Engineer: The target is superoxide dismutase from a stramenopile, and the binder is an 80-residue minibinder.

Target sequence: MAKCSVKLSSVDGAIQGVLKLEQASEAAPTTIQGEITGLAPGKHGVAVLVSGDLSNAPTSLGEHFNPHGKNHGGPDADERHVGSLGNVEADADGKATVSISDKLVKLIGPQSIIGRAIAVMSQEDDLGLGGQEQSLINGNAGPAIAFGVVGIQC

Starting binder: GLSILGALGYKDEDGVYTLRIAYVNDNVQKSVEVEVDADDDEIDDERLISIAKKVFKSRGIKNEEDIDKAAEEVVKLLKQ

Folding the sequences together gives this model.
């Protein structure tokens, strides 16, 4: 059983969130639960990015975590990045409730995302279905606007 | 100050041992990966502590007590 947490923040601090992650074993799904506030209403892409170095975020965070060299897609697609977590939706007050159960993200084993970043994007992720080349790279979700490092929950 | 968010070690498909250390330094979250030249499985706690200290020093951290405590925490986490 692995338990992790992420403290998400935008550069100016207007977006804040806390996510809790759990994985029972390397073969089990990883659950991700929590809330994010300060988002523009609507859908926002969520992804695991390669680097957890926030010293020059978002640039320093790199691209979607993609250890298998696949195209971007939605979390339910056969063709997706490991880091492709789809969308969260912010209500009219800018609050998004996160409730994900994902079969590819891991906290246990060599592909563990501990020390990598979770990022929230400015716009909706098209889940690889947008019909442009960029859709298969990043889902046309725009830049990362809030981010945090995946750490061990004590 | 310096605190540890997480640490893990693994051997990749090329047999290269890699440590990933996630930490907070002066309220900034950071992560670093370091490859350890270890052909065998013999990486003991003393070597891991030494590697972690070198990593923190290379990142500009100067307080020796912080470095010592953080390196011990890294090794504790690697053994979980």
């Amino acid at each position: 059983m692995a338990k992790c947490s992420v403290k998400l923040s935008s550069v100016d601090g207007a977006i804040q969130g806390v996510l809790k992650l759990e994985q029972a074993s390397e073969a089990a799904p990883t659950t991700i639960q929590g809330e994010i506030t300060g988002l523009a209403p609507g859908k926002h892409g969520v992804a695991v990015l390669v680097s957890g170095d926030l010293s020059n975020a978002p640039t320093s965070l790199g691209e979607h975590f993609n250890p298998h060299g696949k195209n971007h897609g939605g979390p339910d697609a056969d063709e997706r990045h490991v880091g492709s977590l789809g969308n969260v939706e912010a209500d009219a007050d800018g609050k998004a409730t996160v409730s994900i159960s994902d079969k590819l993200v891991k906290l246990i084993g060599p592909q563990s995302i501990i020390g990598r970043a979770i990022a929230v994007m400015s716009q909706e992720d098209d889940l690889g279905l947008g019909g442009q080349e960029q859709s298969l790279i990043n889902g046309n979700a725009g830049p990362a606007i809030a981010f945090g490092v995946v750490g061990i929950q004590c | 100050g310096l605190s540890i968010l997480g640490a893990l070690g693994y051997k990749d498909e090329d047999g290269v041992y890699t440590l990933r250390i996630a930490y907070v330094n002066d309220n900034v979250q950071k992560s670093v990966e370091v490859e350890v030249d270890a052909d065998d499985d013999e990486i003991d706690d003393e070597r891991l502590i030494s590697i972690a200290k070198k990593v923190f020093k290379s990142r500009g951290i100067k307080n020796e007590e912080d470095i010592d405590k953080a390196a011990e925490e890294v090794v504790k986490l690697l053994k979980q």

Analyst: Nothing here has been tested in the lab: the structures, and every effect on binding, are a model's predictions.

Engineer: First, take L5K + R20Y + A22N, one mutation on the binder's strand 1 and two on strand 2. How does that design do?

Analyst: It is predicted to bind much more weakly, so the starting design stays the working design. L5 packs on the target's V149 and pairs with I152 through its backbone. R20's side chain hydrogen-bonds to the backbone of S112 and I114 and packs on G115 and R116, while A22 only grazes G115 and V149. With all three changed, the model no longer places the binder with confidence. Putting a charged lysine where a greasy leucine meets a valine may contribute, but the three effects can't be separated.

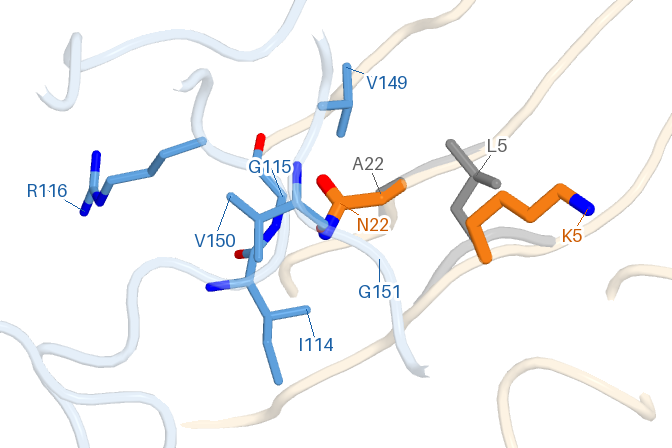
L5K and A22N, with the old side chains in gray, the new ones in orange and target residues I114, G115, R116, V149, V150 and G151 in blue. Throughout, dashed lines are the polar contacts of just the one model drawn; some don't hold up in repeat predictions, and the text doesn't count them.

Engineer: What about Q29N alone, on strand 3?

Analyst: Predicted affinity falls sharply, and the working design is unchanged. Q29's side chain hydrogen-bonds to the backbone of the target's K7 and V149, its backbone pairs with L54, and it packs on L54 and V149. Asparagine carries the same amide on a shorter side chain, and the predicted binding mode is lost. Reach is the likely problem, since the chemical group itself is kept.

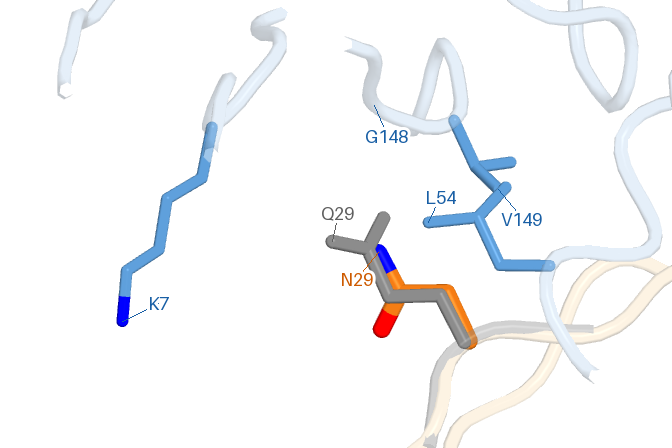
Q29N, shown with target residues K7, L54, G148 and V149.

Engineer: And Q29S, at the same position?

Analyst: This is also a far poorer predicted binder, so Q29 stays. Serine can still hydrogen-bond, but it is shorter again, and the contacts with K7, L54 and V149 are not recovered in any dependable pose. That fits the inference that this position needs glutamine's length.

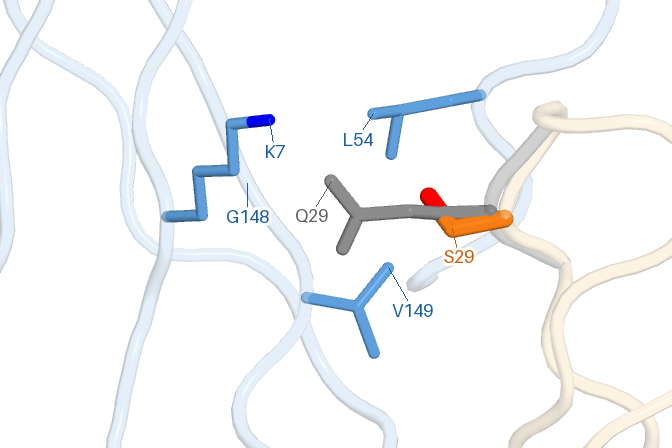
Q29S, shown with target residues K7, L54, G148 and V149.

Engineer: Next is S31A + E33V + V34I, all on strand 3.

Analyst: The combination is predicted to be strongly deleterious and is not kept. S31 pairs with the target's G52 through its backbone, packs on G52 and G115, and hydrogen-bonds to G115's backbone through its side chain. E33 forms a salt bridge with R116, and V34 has no steady contact. Alanine lacks the hydroxyl and valine lacks the charge, so lost polar contacts are a plausible cause, though the blame can't be divided.

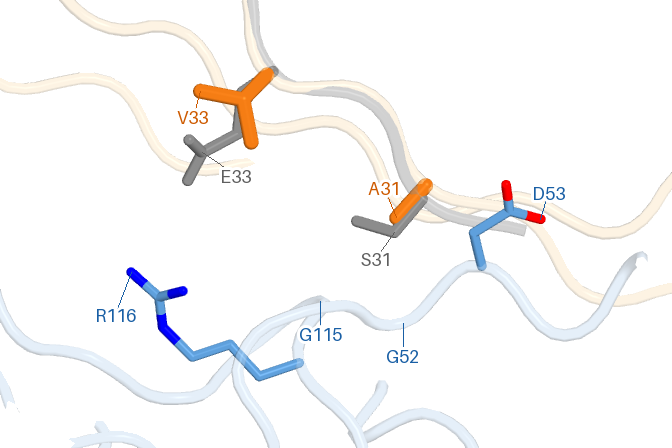
S31A and E33V, shown with target residues G52, D53, G115 and R116.

Engineer: Suppose the same two positions stay polar, in L5F + S31N + E33Q?

Analyst: That design is predicted to be badly damaging too, and the working design holds. Glutamine is polar but uncharged, so it cannot keep E33's salt bridge with R116. Asparagine is bulkier than the serine beside G52 and G115, and phenylalanine is larger than the leucine facing V149. Any of these could matter; the model gives no reliable pose from which to choose.

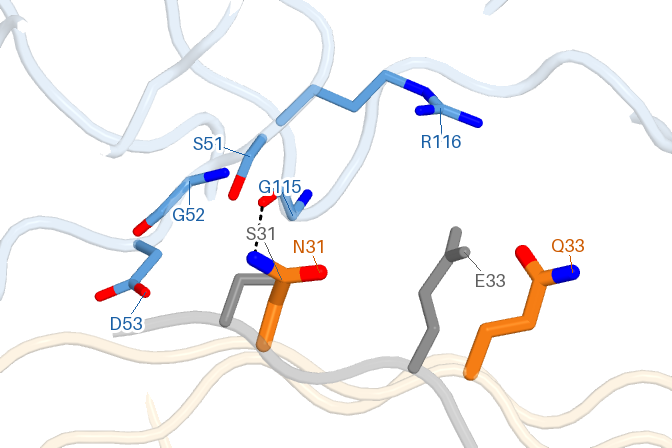
S31N and E33Q, shown with target residues S51, G52, D53, G115 and R116.

Engineer: Now K79N, near the end of helix 2.

Analyst: This one is predicted to be beneficial, and K79N joins the working design. Neither the lysine nor the asparagine holds a steady contact with the target. The mutation removes a positive charge, but the contacts don't show why that should help.

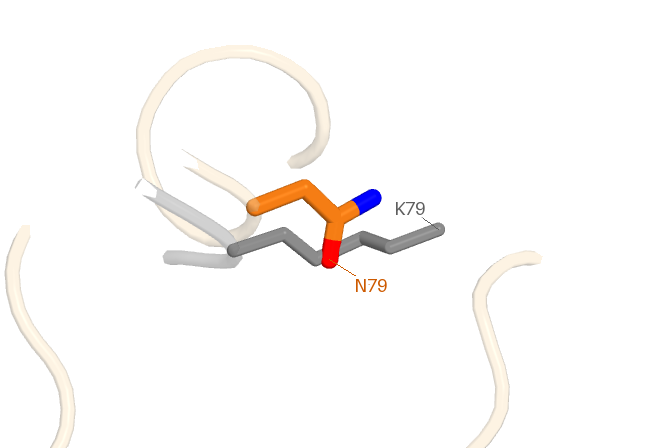
K79N, with no target residue close enough to be drawn.

Engineer: With K79N in place, what does K30F on strand 3 do?

Analyst: It is predicted to bind much more weakly, so K30 is retained. The lysine makes only light contact with the target's G52, D53, L54, S55 and V149, whereas the phenylalanine packs on S55. A new contact therefore comes with a worse prediction. One possible reason is that a greasy ring gains little from a small polar serine, but the contacts alone don't account for so large a drop.

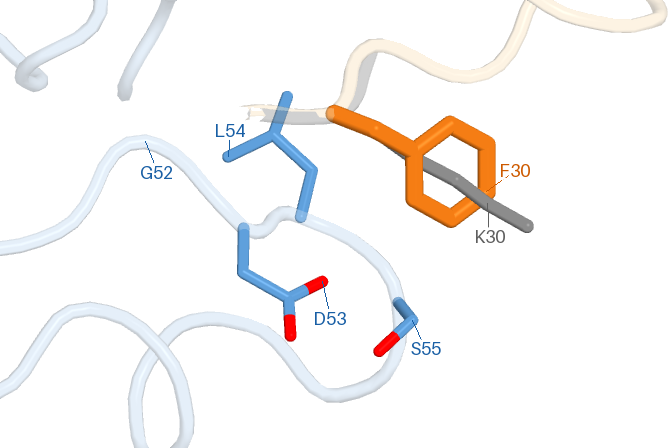
K30F, shown with target residues G52, D53, L54 and S55.

Engineer: Try S31E by itself.

Analyst: Predicted affinity drops heavily, and S31 remains. This time the position is tested alone. Glutamate replaces a small hydroxyl side chain with a longer, charged one, and the contacts with the target's G52 and G115 no longer appear in a trustworthy pose. Size is a likely part of the trouble, given how closely S31 sits against those two glycines.

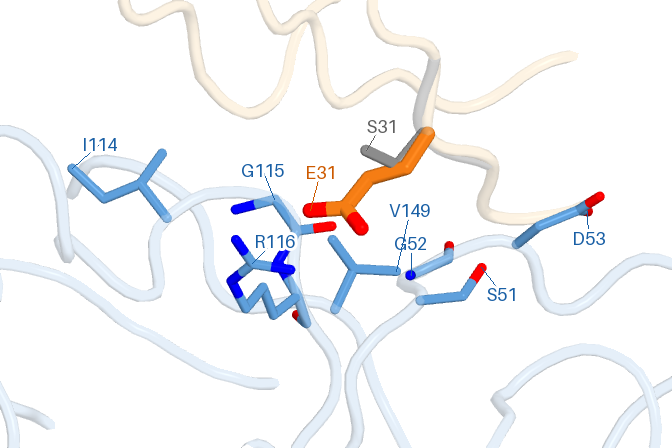
S31E, shown with target residues S51, G52, D53, I114, G115, R116 and V149.

Engineer: Back on strand 1, how does L8F fare?

Analyst: It is a far better predicted binder, and L8F is carried forward alongside K79N. L8 packs only on the target's I114; F8 covers G109, P110, S112 and I114. The larger aromatic surface probably suits this patch, with its proline and isoleucine. There are costs elsewhere: L5 no longer packs on V149, and S31 loses its backbone bond with G52 and its packing on G115. R20 does pack on R116 in the new pose. On balance, the prediction still favors the change strongly.

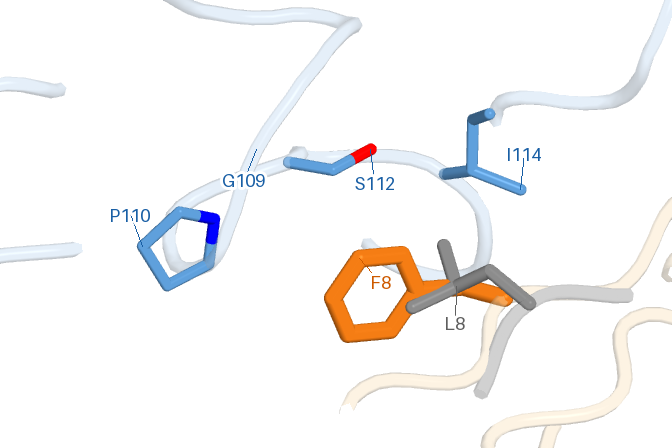
L8F, shown with target residues G109, P110, S112 and I114.

Engineer: Then N25D + D37N + D39E, spread over strand 2, strand 3 and a loop?

Analyst: Together they are predicted to be advantageous, so all three enter the working design. None of these positions has a steady target contact before or after. The acidic residue gained at 25 offsets the one lost at 37, leaving net charge about the same. The interface offers no explanation, and the benefit can't be assigned to any one of them.

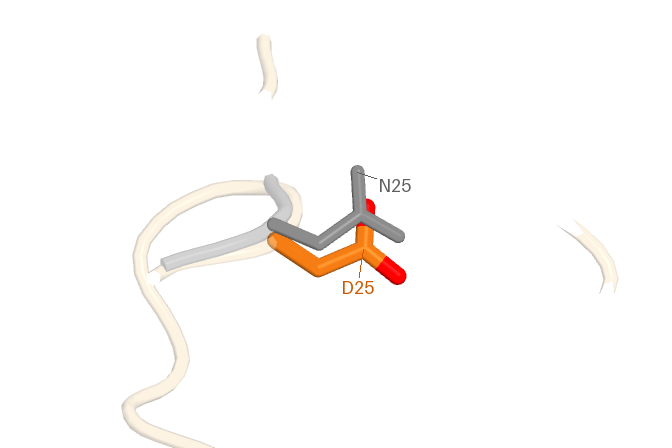
N25D, with no target residue close enough to be drawn.

Engineer: What happens with R20Q alone?

Analyst: The design is predicted to bind far more weakly, and R20 stays. The arginine sits near the target's R116, a like charge, so removing its charge might look attractive. Yet it also hydrogen-bonds to the backbone of S112 and I114 and packs on G115 and R116. Glutamine is shorter and uncharged, and the confident pose disappears. Those contacts probably outweigh the repulsion.

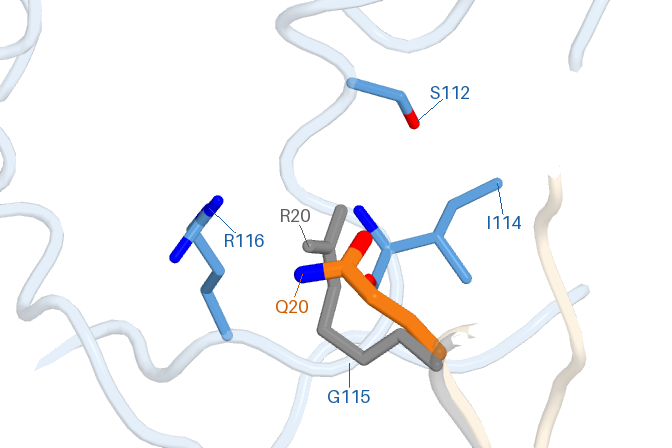
R20Q, shown with target residues S112, I114, G115 and R116.

Engineer: And L5E + F8M + R20H?

Analyst: Another severe loss in predicted affinity; none of it is kept. Methionine gives up the aromatic ring that covers G109, P110, S112 and I114, and histidine is shorter than the arginine that reaches S112 and I114. At position 5, where only the backbone bond with I152 remains, glutamate brings in a charge. R20Q alone already fails, so R20H may well contribute, but this design doesn't isolate it.

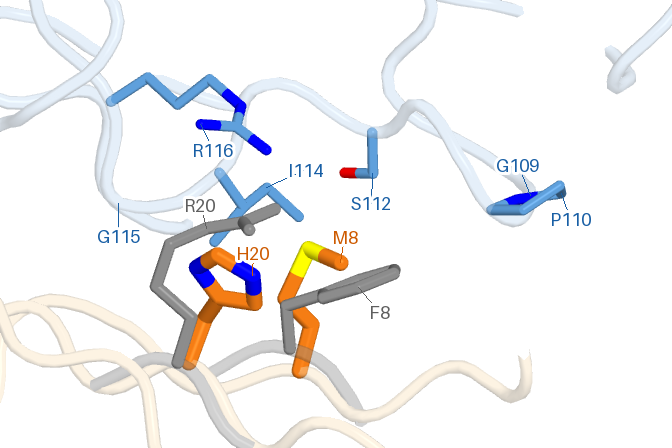
F8M and R20H, shown with target residues G109, P110, S112, I114, G115 and R116.

Engineer: D41E, in a loop?

Analyst: It is predicted to be neutral, and the working design keeps D41. Both side chains are acidic, and neither steadily touches the target, so the flat result is unsurprising.

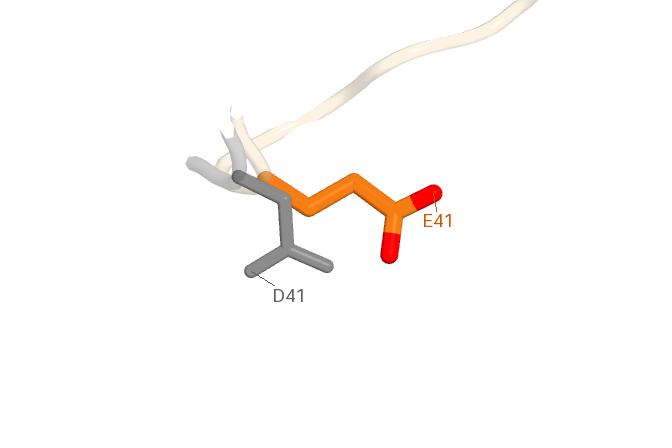
D41E, with no target residue close enough to be drawn.

Engineer: V16I, on strand 2?

Analyst: Tolerated, with predicted affinity essentially unchanged; V16 stays. One greasy side chain replaces another, slightly larger, at a position without steady target contact.

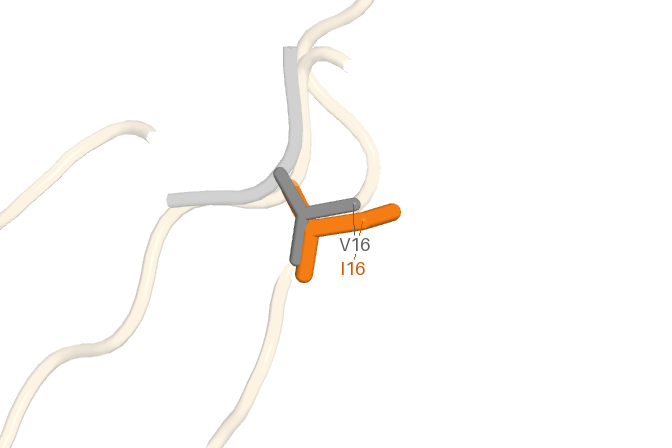
V16I, with no target residue close enough to be drawn.

Engineer: How about L5F + Q29S + A38D?

Analyst: This design is a much poorer predicted binder and is set aside. Q29S fails alone in the earlier background, so losing glutamine's reach to K7 and V149 is a reasonable suspect here. L5F and A38D are not separated from it, and A38 has no steady contact to lose.

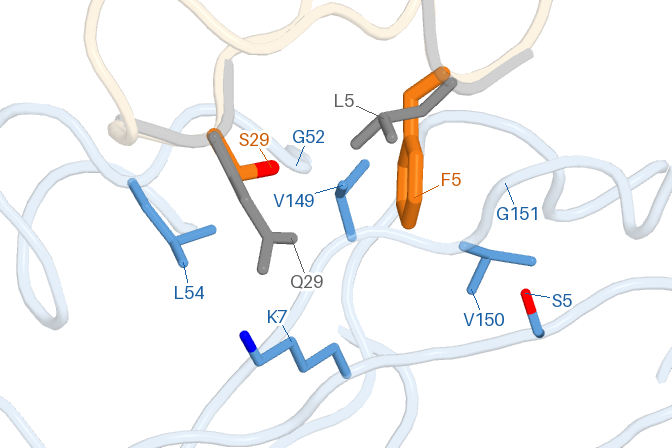
Q29S and L5F, shown with target residues S5, K7, G52, L54, V149, V150 and G151.

Engineer: And S3E, near the start of strand 1?

Analyst: Predicted binding barely moves, so S3 is kept. Neither serine nor glutamate makes a steady target contact, and the added negative charge appears to make little difference.

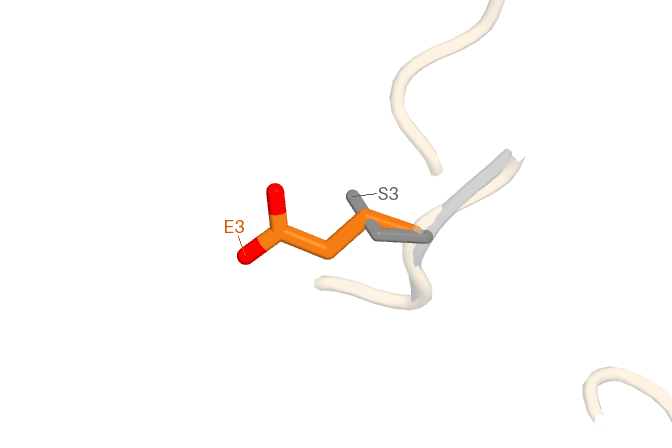
S3E, with no target residue close enough to be drawn.

Engineer: Which design comes out best overall?

Analyst: The one carrying K79N, L8F, N25D, D37N and D39E, predicted to bind far more tightly than the starting design.

Final binder: GLSILGAFGYKDEDGVYTLRIAYVDDNVQKSVEVEVNAEDDEIDDERLISIAKKVFKSRGIKNEEDIDKAAEEVVKLLNQ

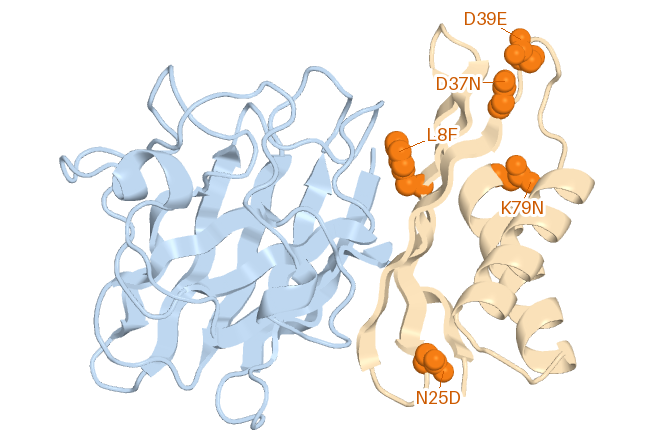
The whole final complex, with the target in pale blue, the binder in pale orange and the side chains that differ from the start as orange spheres.

Engineer: So what does this target want from a binder?

Analyst: The predictions favor a broad aromatic at position 8, over the target's G109, P110, S112 and I114; phenylalanine is far ahead of leucine there. They favor arginine at 20, bonding to the backbone of S112 and I114, and glutamine at 29, reaching K7 and V149. Shorter replacements tested alone at 20 and 29 fail. Position 31 favors a small hydroxyl side chain beside G52 and G115: glutamate fails alone, while alanine and asparagine fail only in combinations.

Other lessons are less certain. An acid at 33 can pair with R116, but its replacements are never tested alone. Nor are those at 5, where leucine's backbone bonds with I152. Y10 packs on P110, V28 packs on S55, and R59 forms a salt bridge with D53; none of the three is varied, so their importance is untested.

What to avoid is trimming the long polar side chains at 20 and 29, putting a charged glutamate at 31, or placing phenylalanine at 30, even though it gains a contact with S55. Away from the interface, changes range from neutral to helpful in the predictions, and the contacts don't say which to expect.